Biochemist: A proline lodged in a helix stands out in the site on this target, a tail assembly chaperone. The target sequence is: MAAKNATPYVHIVEIEGVEKKINLKPFGSVPSGVIRRNRKNPEEGMWEIFEWGAVSEADLAVFDELPLTEVEDLFTAWQEAGQVTVGE

The starting design, a 92-residue minibinder, is: NIAGMSRQELEDQVYFYAIDLVFIQLRLEEARAEGSRGRRRRAKREVRASAQRLYRRMETFADQARARGELGVVRGAAPTFEALERIIEENA

Co-folded model of the target and the binder:
């Protein structure tokens, strides 16, 4: 249970024909303080969430190469992967 | 589906929709700066489509939150709804 919740989210992108990975901490682990401190400024909150989430500086370096539409897709996918999807 | 989400998790989701809006606003700024009229119109249409998709996702969320009596959560989403409506209308 705990080990599975600690597994990084891995996002695969293609940059100039090369496949690269961005490793992020699980979205559900985002600290409440990141959200609360940036309550009135979602743009700054967005940046702090990604800076917190990146496992390493190499992950941020790949992130920095992404166009906005890919960053948007990443945020959506990361968020969805972090949700409890127990149906039933 | 919001089944099982706490009030706090619902409020966090509203915040994340506000972040989704930031992406749309930044993309709209990029579209407006496009030098080619054809590329600019195409880019604005794509931004408008993204805004419409987010709006629909938020409507589903708001309907579910309202059904649970979470009216404060729904009210918290109003500024994001209003901004999306403006983007959709202004880039029609």
């Amino acid at each position: 249970m705990a080990a599975k919740n600690a597994t990084p989210y891995v996002h695969i992108v293609e940059i100039e024909g090369v496949e690269k990975k961005i490793n992020l901490k699980p979205f559900g682990s985002v600290p409440s303080g990141v959200i609360r401190r940036n309550r009135k400024n979602p743009e700054e909150g967005m940046w702090e969430i990604f800076e917190w989430g990146a496992v390493s500086e190499a992950d941020l370096a790949v992130f920095d190469e992404l166009p906005l539409t890919e960053v948007e897709d990443l945020f959506t996918a990361w968020q969805e992967a972090g949700q409890v999807t127990v149906g039933e | 589906n919001i089944a099982g989400m706490s009030r706090q998790e619902l409020e966090d989701q509203v915040y994340f929709y506000a972040i989704d809006l930031v992406f749309i606003q930044l993309r709209l700024e990029e579209a407006r700066a496009e030098g080619s009229r054809g590329r600019r119109r195409r880019a604005k249409r794509e931004v408008r489509a993204s805004a419409q998709r987010l709006y629909r996702r938020m409507e589903t969320f708001a309907d579910q939150a309202r059904a649970r009596g979470e009216l404060g959560v729904v009210r918290g989403a109003a500024p994001t709804f209003e901004a999306l409506e403006r983007i959709i209308e202004e880039n029609a």

How do they meet?

Structural biologist: All the structures and binding effects here come from computation, and none is a measurement. The binder lays its first helix across that proline, the target's P42. Binder Y15, A18, I19 and V22 surround it, while F16 and F23 share the target's F75. Toward one end, binder D12 meets target I35 and Q13 hydrogen-bonds to target Q79. At the other, binder L26, R27 and E30 gather around target L68, and R27 forms a salt bridge with target E72. Each variant is built on the best design so far, which I'll call the working design.

Biochemist: After the binder swap Y15V, how does binding compare with the starting design?

Structural biologist: It is predicted to be far worse. The tyrosine lies against target I35, N38, R39 and P42 and hydrogen-bonds to the N38 backbone. Valine keeps only I35 and R39, and the binder shifts position. It is probably too short to fill the space, and its side chain cannot hydrogen-bond.

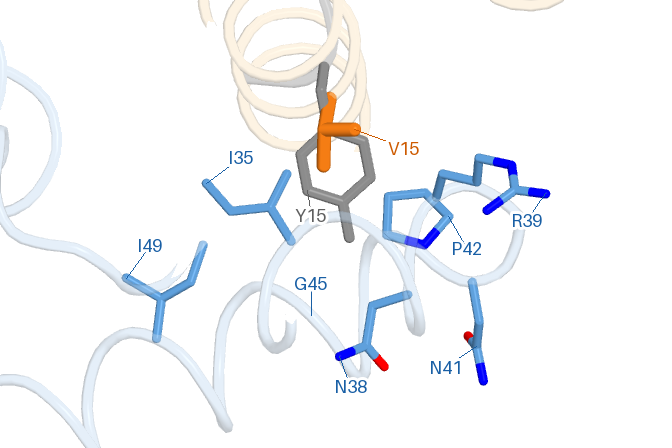
Binder swap Y15V near target I35, N38, R39 and P42, with the old side chain gray, the new one orange and target residues blue. Only one of the repeated predictions is pictured each time, with dashes for its possible hydrogen bonds; the text counts only contacts that most of the models share.

Biochemist: Which holds the target more tightly, V22L or the working design?

Structural biologist: The working design, in the prediction. Binder V22 rests against target P42 and E43. Leucine trades P42 for M46, and further along, binder R27 loses target T69 while E30 loses L68. The longer side chain may disturb how the helix sits.

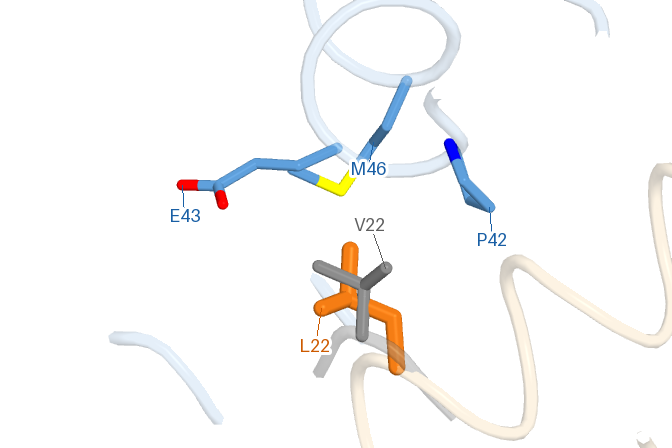
V22L beside target P42, E43 and M46.

Biochemist: Does I19N/F23Y/I24T enhance affinity?

Structural biologist: No, predicted affinity drops sharply, and the model cannot place the binder reliably. Originally, binder I19 and F23 both cover target M46 and F75, while I24 just grazes E72. Adding polar groups to that greasy patch could be costly, but I can't single out one swap.

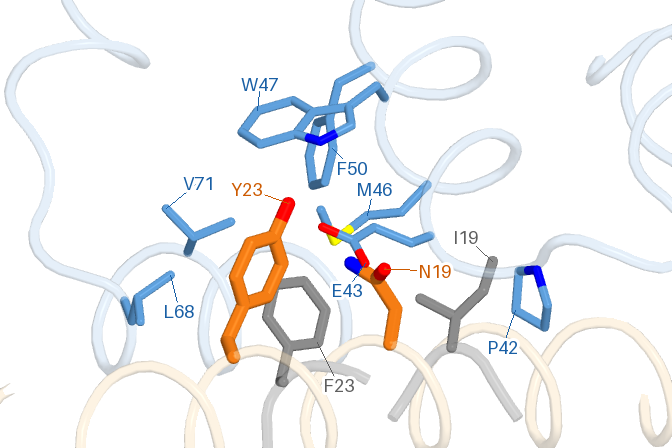
F23Y and I19N, laid onto the earlier design's pose, near target P42, M46, L68 and V71.

Biochemist: How does D12N/Y15F/F16R rank against the working design?

Structural biologist: The working design is expected to bind much more strongly. Binder N12 nearly lets go of target I35. F15 keeps a ring and reaches target G45 and I49, but loses R39 and the hydrogen bond. R16 retains target F27 and Q79 while giving up I35 and F75. A charge among those nonpolar residues seems unfavorable, though the other swaps may contribute.

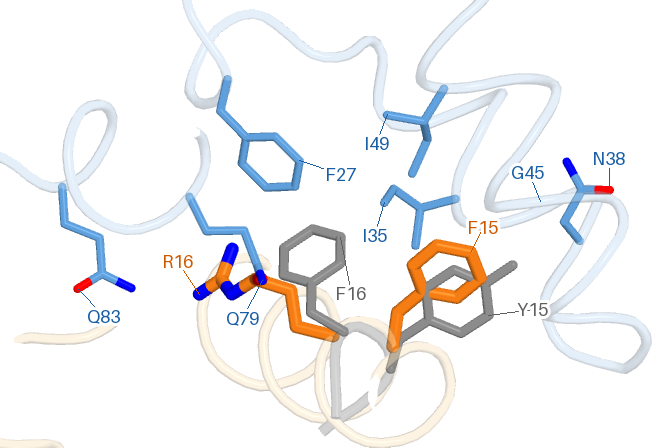
Y15F and F16R among target F27, I35, N38, I49 and Q79.

Biochemist: What's your best estimate for Y15L: does it strengthen, weaken or preserve binding?

Structural biologist: It weakens it greatly, by this estimate. Leucine still meets target I35, R39 and P42, but the contact and hydrogen bond with N38 disappear. Hydrophobic bulk alone apparently doesn't replace the tyrosine.

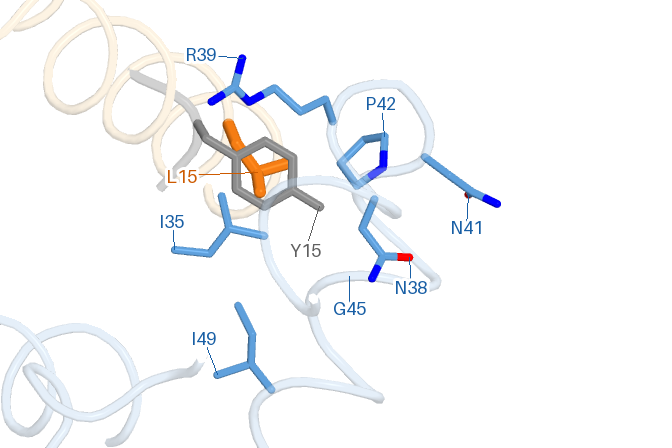
Y15L beside target I35, N38, R39 and P42.

Biochemist: How would V22I/F23H/L26F change the interaction?

Structural biologist: It is predicted to weaken it severely, with no trustworthy binding arrangement to inspect. Histidine brings polarity where binder F23 meets target M46, V71 and F75. The other swaps add bulk where V22 meets target P42 and L26 meets L68. Any of them could be responsible.

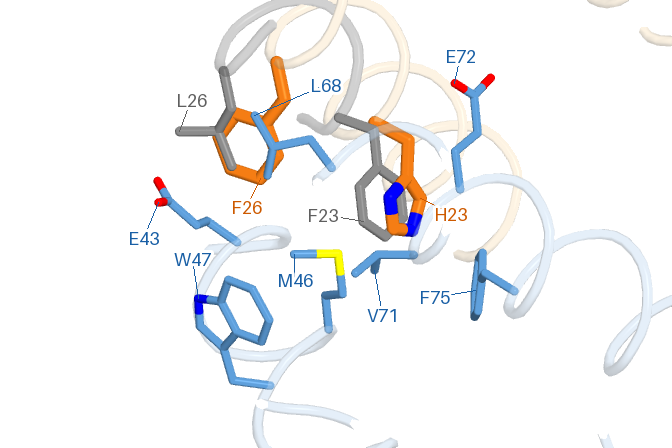
F23H and L26F near target M46, L68, V71 and F75.

Biochemist: With D12E/Y15L/I19M, how does the binder compare?

Structural biologist: Its computed binding is far worse. Binder E12 stays on target I35, and M19 adds G45 and I49 to the isoleucine's partners. But L15 again lacks N38, and binder F16 loses target F75 and Q79. Y15L is very damaging alone, so this says little about the other two swaps.

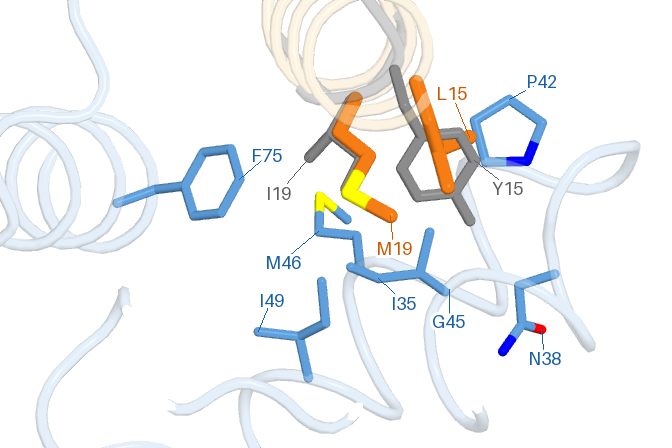
Y15L and I19M among target I35, N38, P42, M46, I49 and F75.

Biochemist: Between Y15N and the working design, which binds more tightly?

Structural biologist: The working design, by a wide predicted margin. Asparagine retains target I35 and R39 but loses P42 and N38. It can donate a hydrogen bond, yet presumably falls short of the backbone that tyrosine reaches. A new hydrogen bond from binder D12 to target S32 doesn't make up the difference.

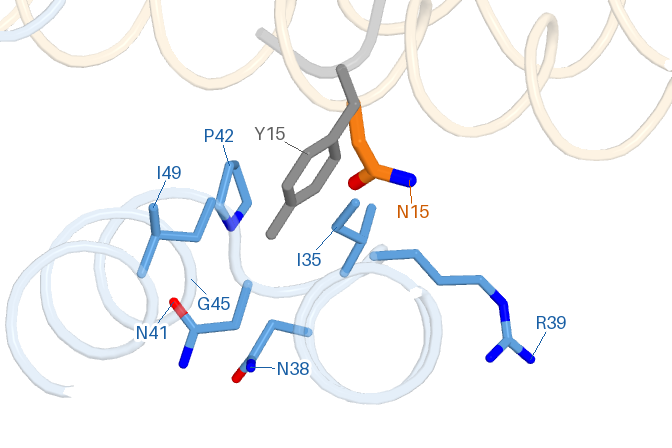
Y15N near target I35, N38, R39 and P42.

Biochemist: Is affinity enhanced by D12V/R27T/E30I?

Structural biologist: No, it is diminished in the model. Binder V12 and I30 keep their predecessors' partners, target I35 and L68. T27, however, loses the salt bridge to target E72 and the T69 contact, and hardly reaches L68. That shortening is a plausible cause, though it isn't isolated.

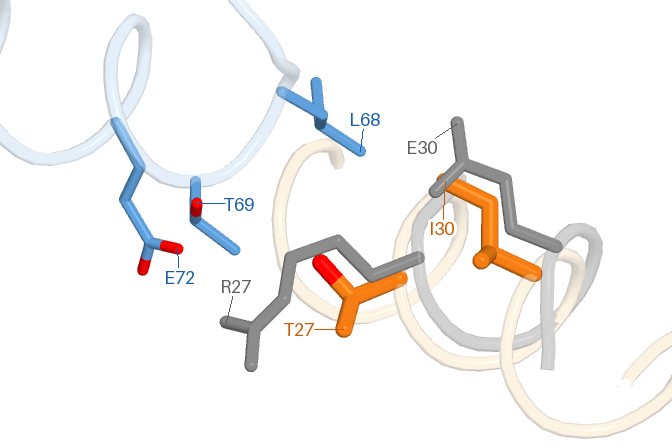
R27T and E30I beside target L68, T69 and E72.

Biochemist: Rank L26A against the working design. Which is stronger?

Structural biologist: The working design, as computed. Binder L26 leans on target L68, whereas alanine only brushes it. Losing that leucine-to-leucine contact probably leaves a nonpolar surface less well covered.

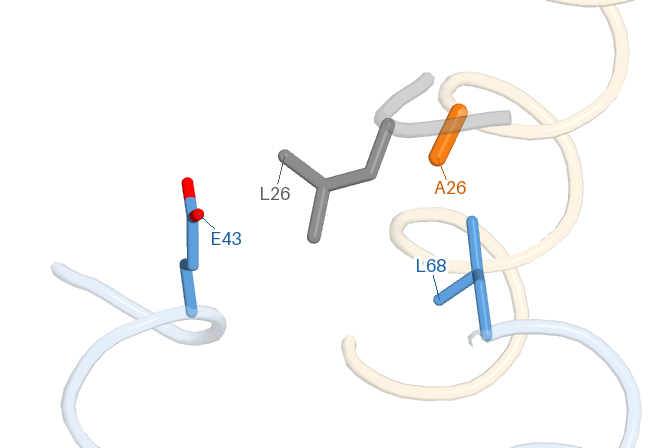
L26A near target E43 and L68.

Biochemist: Would you estimate that Y15A strengthens, weakens or preserves binding?

Structural biologist: It weakens it heavily, by this estimate. Of the tyrosine's contacts, only a faint one with target I35 survives. The binder moves, and its F16 loses target F75, which suggests that the tyrosine also helps seat the helix.

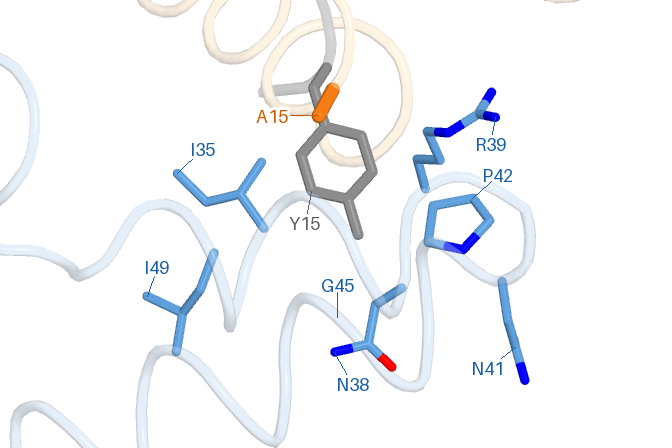
Y15A near target I35, N38, R39 and P42.

Biochemist: What would Q13M/F16Y/R27F do to the interaction?

Structural biologist: It likely wouldn't change the predicted strength. Binder M13 trades the hydrogen bond to target Q79 for contact with V84, T85 and V86. Y16 keeps target F27 and I35, and gains V84 in place of F75 and Q79. F27 on the binder covers target L68, T69 and E72 without a salt bridge. Gains may offset losses, so neither polar link looks indispensable. The swaps aren't carried forward.

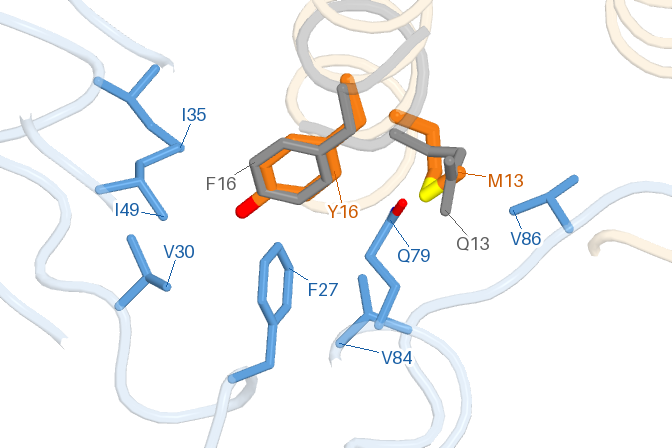
F16Y and Q13M among target F27, I35, Q79, V84 and V86.

Biochemist: Following I24M, how does binding compare with the working design?

Structural biologist: It is predicted to be better, so this becomes the working design. Isoleucine and methionine both merely skim target E72, so the contacts don't explain the gain. Methionine generally suits helices better than isoleucine does, but that is only a possible reason.

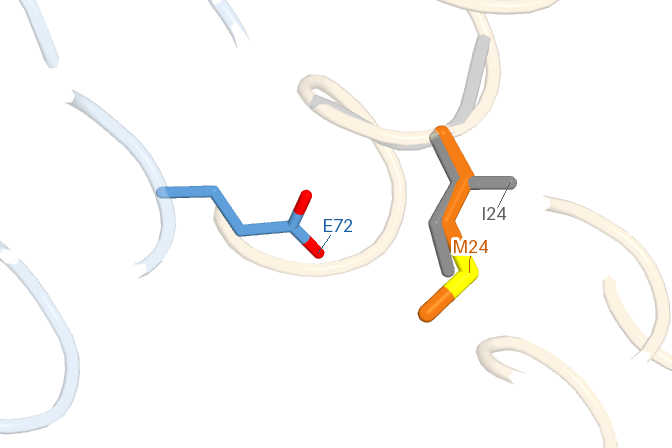
I24M beside target E72.

Biochemist: Which binds more tightly, that design or the same with F23I added?

Structural biologist: The F23I variant, according to the model, and it is carried forward with M24. Isoleucine keeps target M46, E72 and F75 but gives up V71. Binder D20 now meets target F75, and S50, on the binder's second helix, hydrogen-bonds to E72. Meanwhile binder F16 loses target Q79 and V22 loses M46. A smaller side chain that is still nonpolar may let the binder settle more closely.

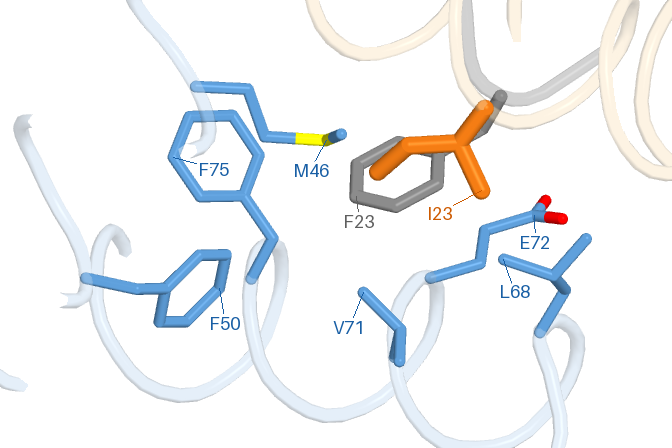
F23I among target M46, V71, E72 and F75.

Biochemist: Does I19V/D20A/M24I give enhanced affinity over that?

Structural biologist: Yes, enhanced in the prediction, making this the working design. Binder V19 keeps target P42, M46 and F75, and A20 stays against F75. Position 24 reverts to isoleucine, loosening its contact with target E72. Alanine removes a negative charge beside an aromatic ring and favors helix, which could help, but the swaps arrive together and none can take the credit.

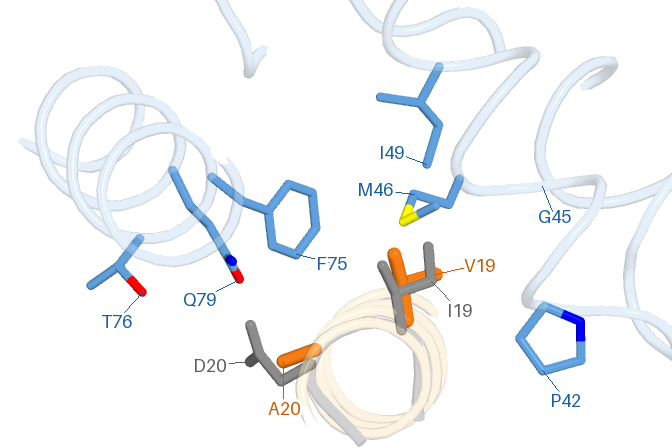
I19V and D20A near target P42, M46 and F75.

Biochemist: Where does L26V rank against the working design?

Structural biologist: The working design is predicted to bind far more strongly. Valine still touches target L68, so the contacts don't account for so large a drop. Both alanine and valine are shorter than leucine, which hints that reach matters here.

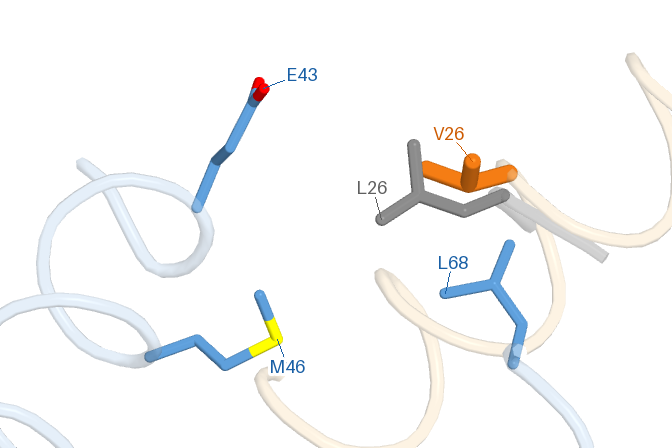
L26V near target E43, M46 and L68.

Biochemist: What's your estimate for Y15Q/I24R/R57N: stronger, weaker or preserved?

Structural biologist: Much weaker, by this estimate, and the model finds no convincing placement for the binder. Beforehand, binder I24 and R57 only graze target E72 and T76, respectively. Given the other results at position 15, losing the tyrosine is the likeliest cause, though it isn't separated from the rest.

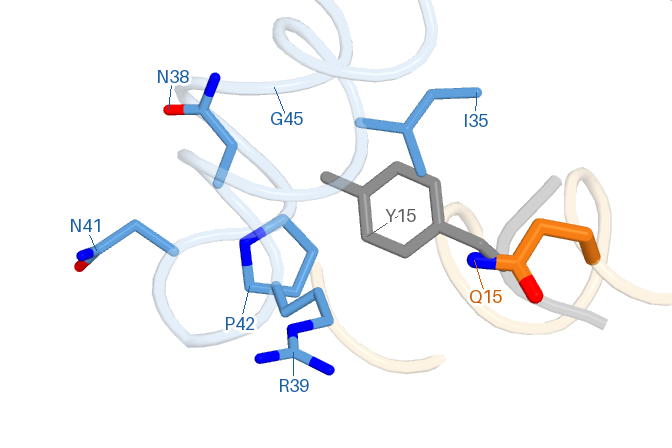
Y15Q near target I35, N38, R39 and P42.

Biochemist: How would F16I affect the interaction?

Structural biologist: It is expected to weaken it. In the working design, binder F16 spans target F27, I35, I49, F75 and Q79. Isoleucine loses I35 and I49, and binder Q13 loses its hydrogen bond to Q79. This broad patch seems to suit a ring better.

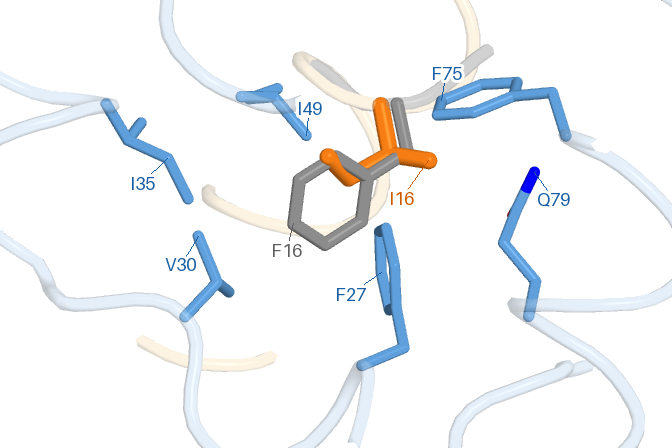
F16I among target F27, I35, I49, F75 and Q79.

Biochemist: Which design comes out best overall?

Structural biologist: The one carrying I19V/D20A/F23I relative to the start, with position 24 back at isoleucine. It is predicted to bind far better than the starting design, and its interface is modelled with confidence. Its sequence is: NIAGMSRQELEDQVYFYAVALVIIQLRLEEARAEGSRGRRRRAKREVRASAQRLYRRMETFADQARARGELGVVRGAAPTFEALERIIEENA

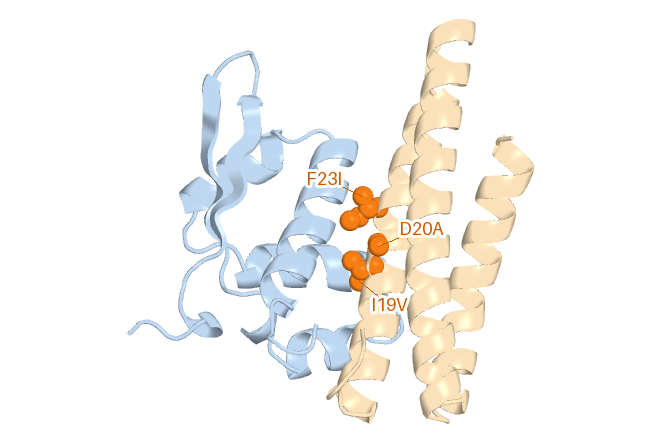
The whole final complex, with the target pale blue, the binder pale orange and side chains that differ from the start as orange spheres.

Biochemist: So what does this target want from a binder?

Structural biologist: The predictions favor one helix with aromatic anchors beside a compact, nonpolar middle. Binder position 15 calls for tyrosine, covering target I35 and P42 and hydrogen-bonding to the N38 backbone. Position 16 favors a ring against target F27 and I35. Near target P42, M46 and F75, the best combination is binder V19, A20, V22 and I23, although V19 and A20 are supported only as part of a group. Position 26 prefers leucine against target L68. At the edges, binder Q13, R27 and S50 supply polar links to target Q79, Q83 and E72, and those from Q13 and R27 appear replaceable by nonpolar contacts.

The predictions argue against replacing binder Y15, shortening L26, or putting isoleucine at 16 or leucine at 22. More tentatively, since the evidence comes from combined swaps, avoid a charge at 16, a short side chain at 27, and polar side chains at 19 and 23.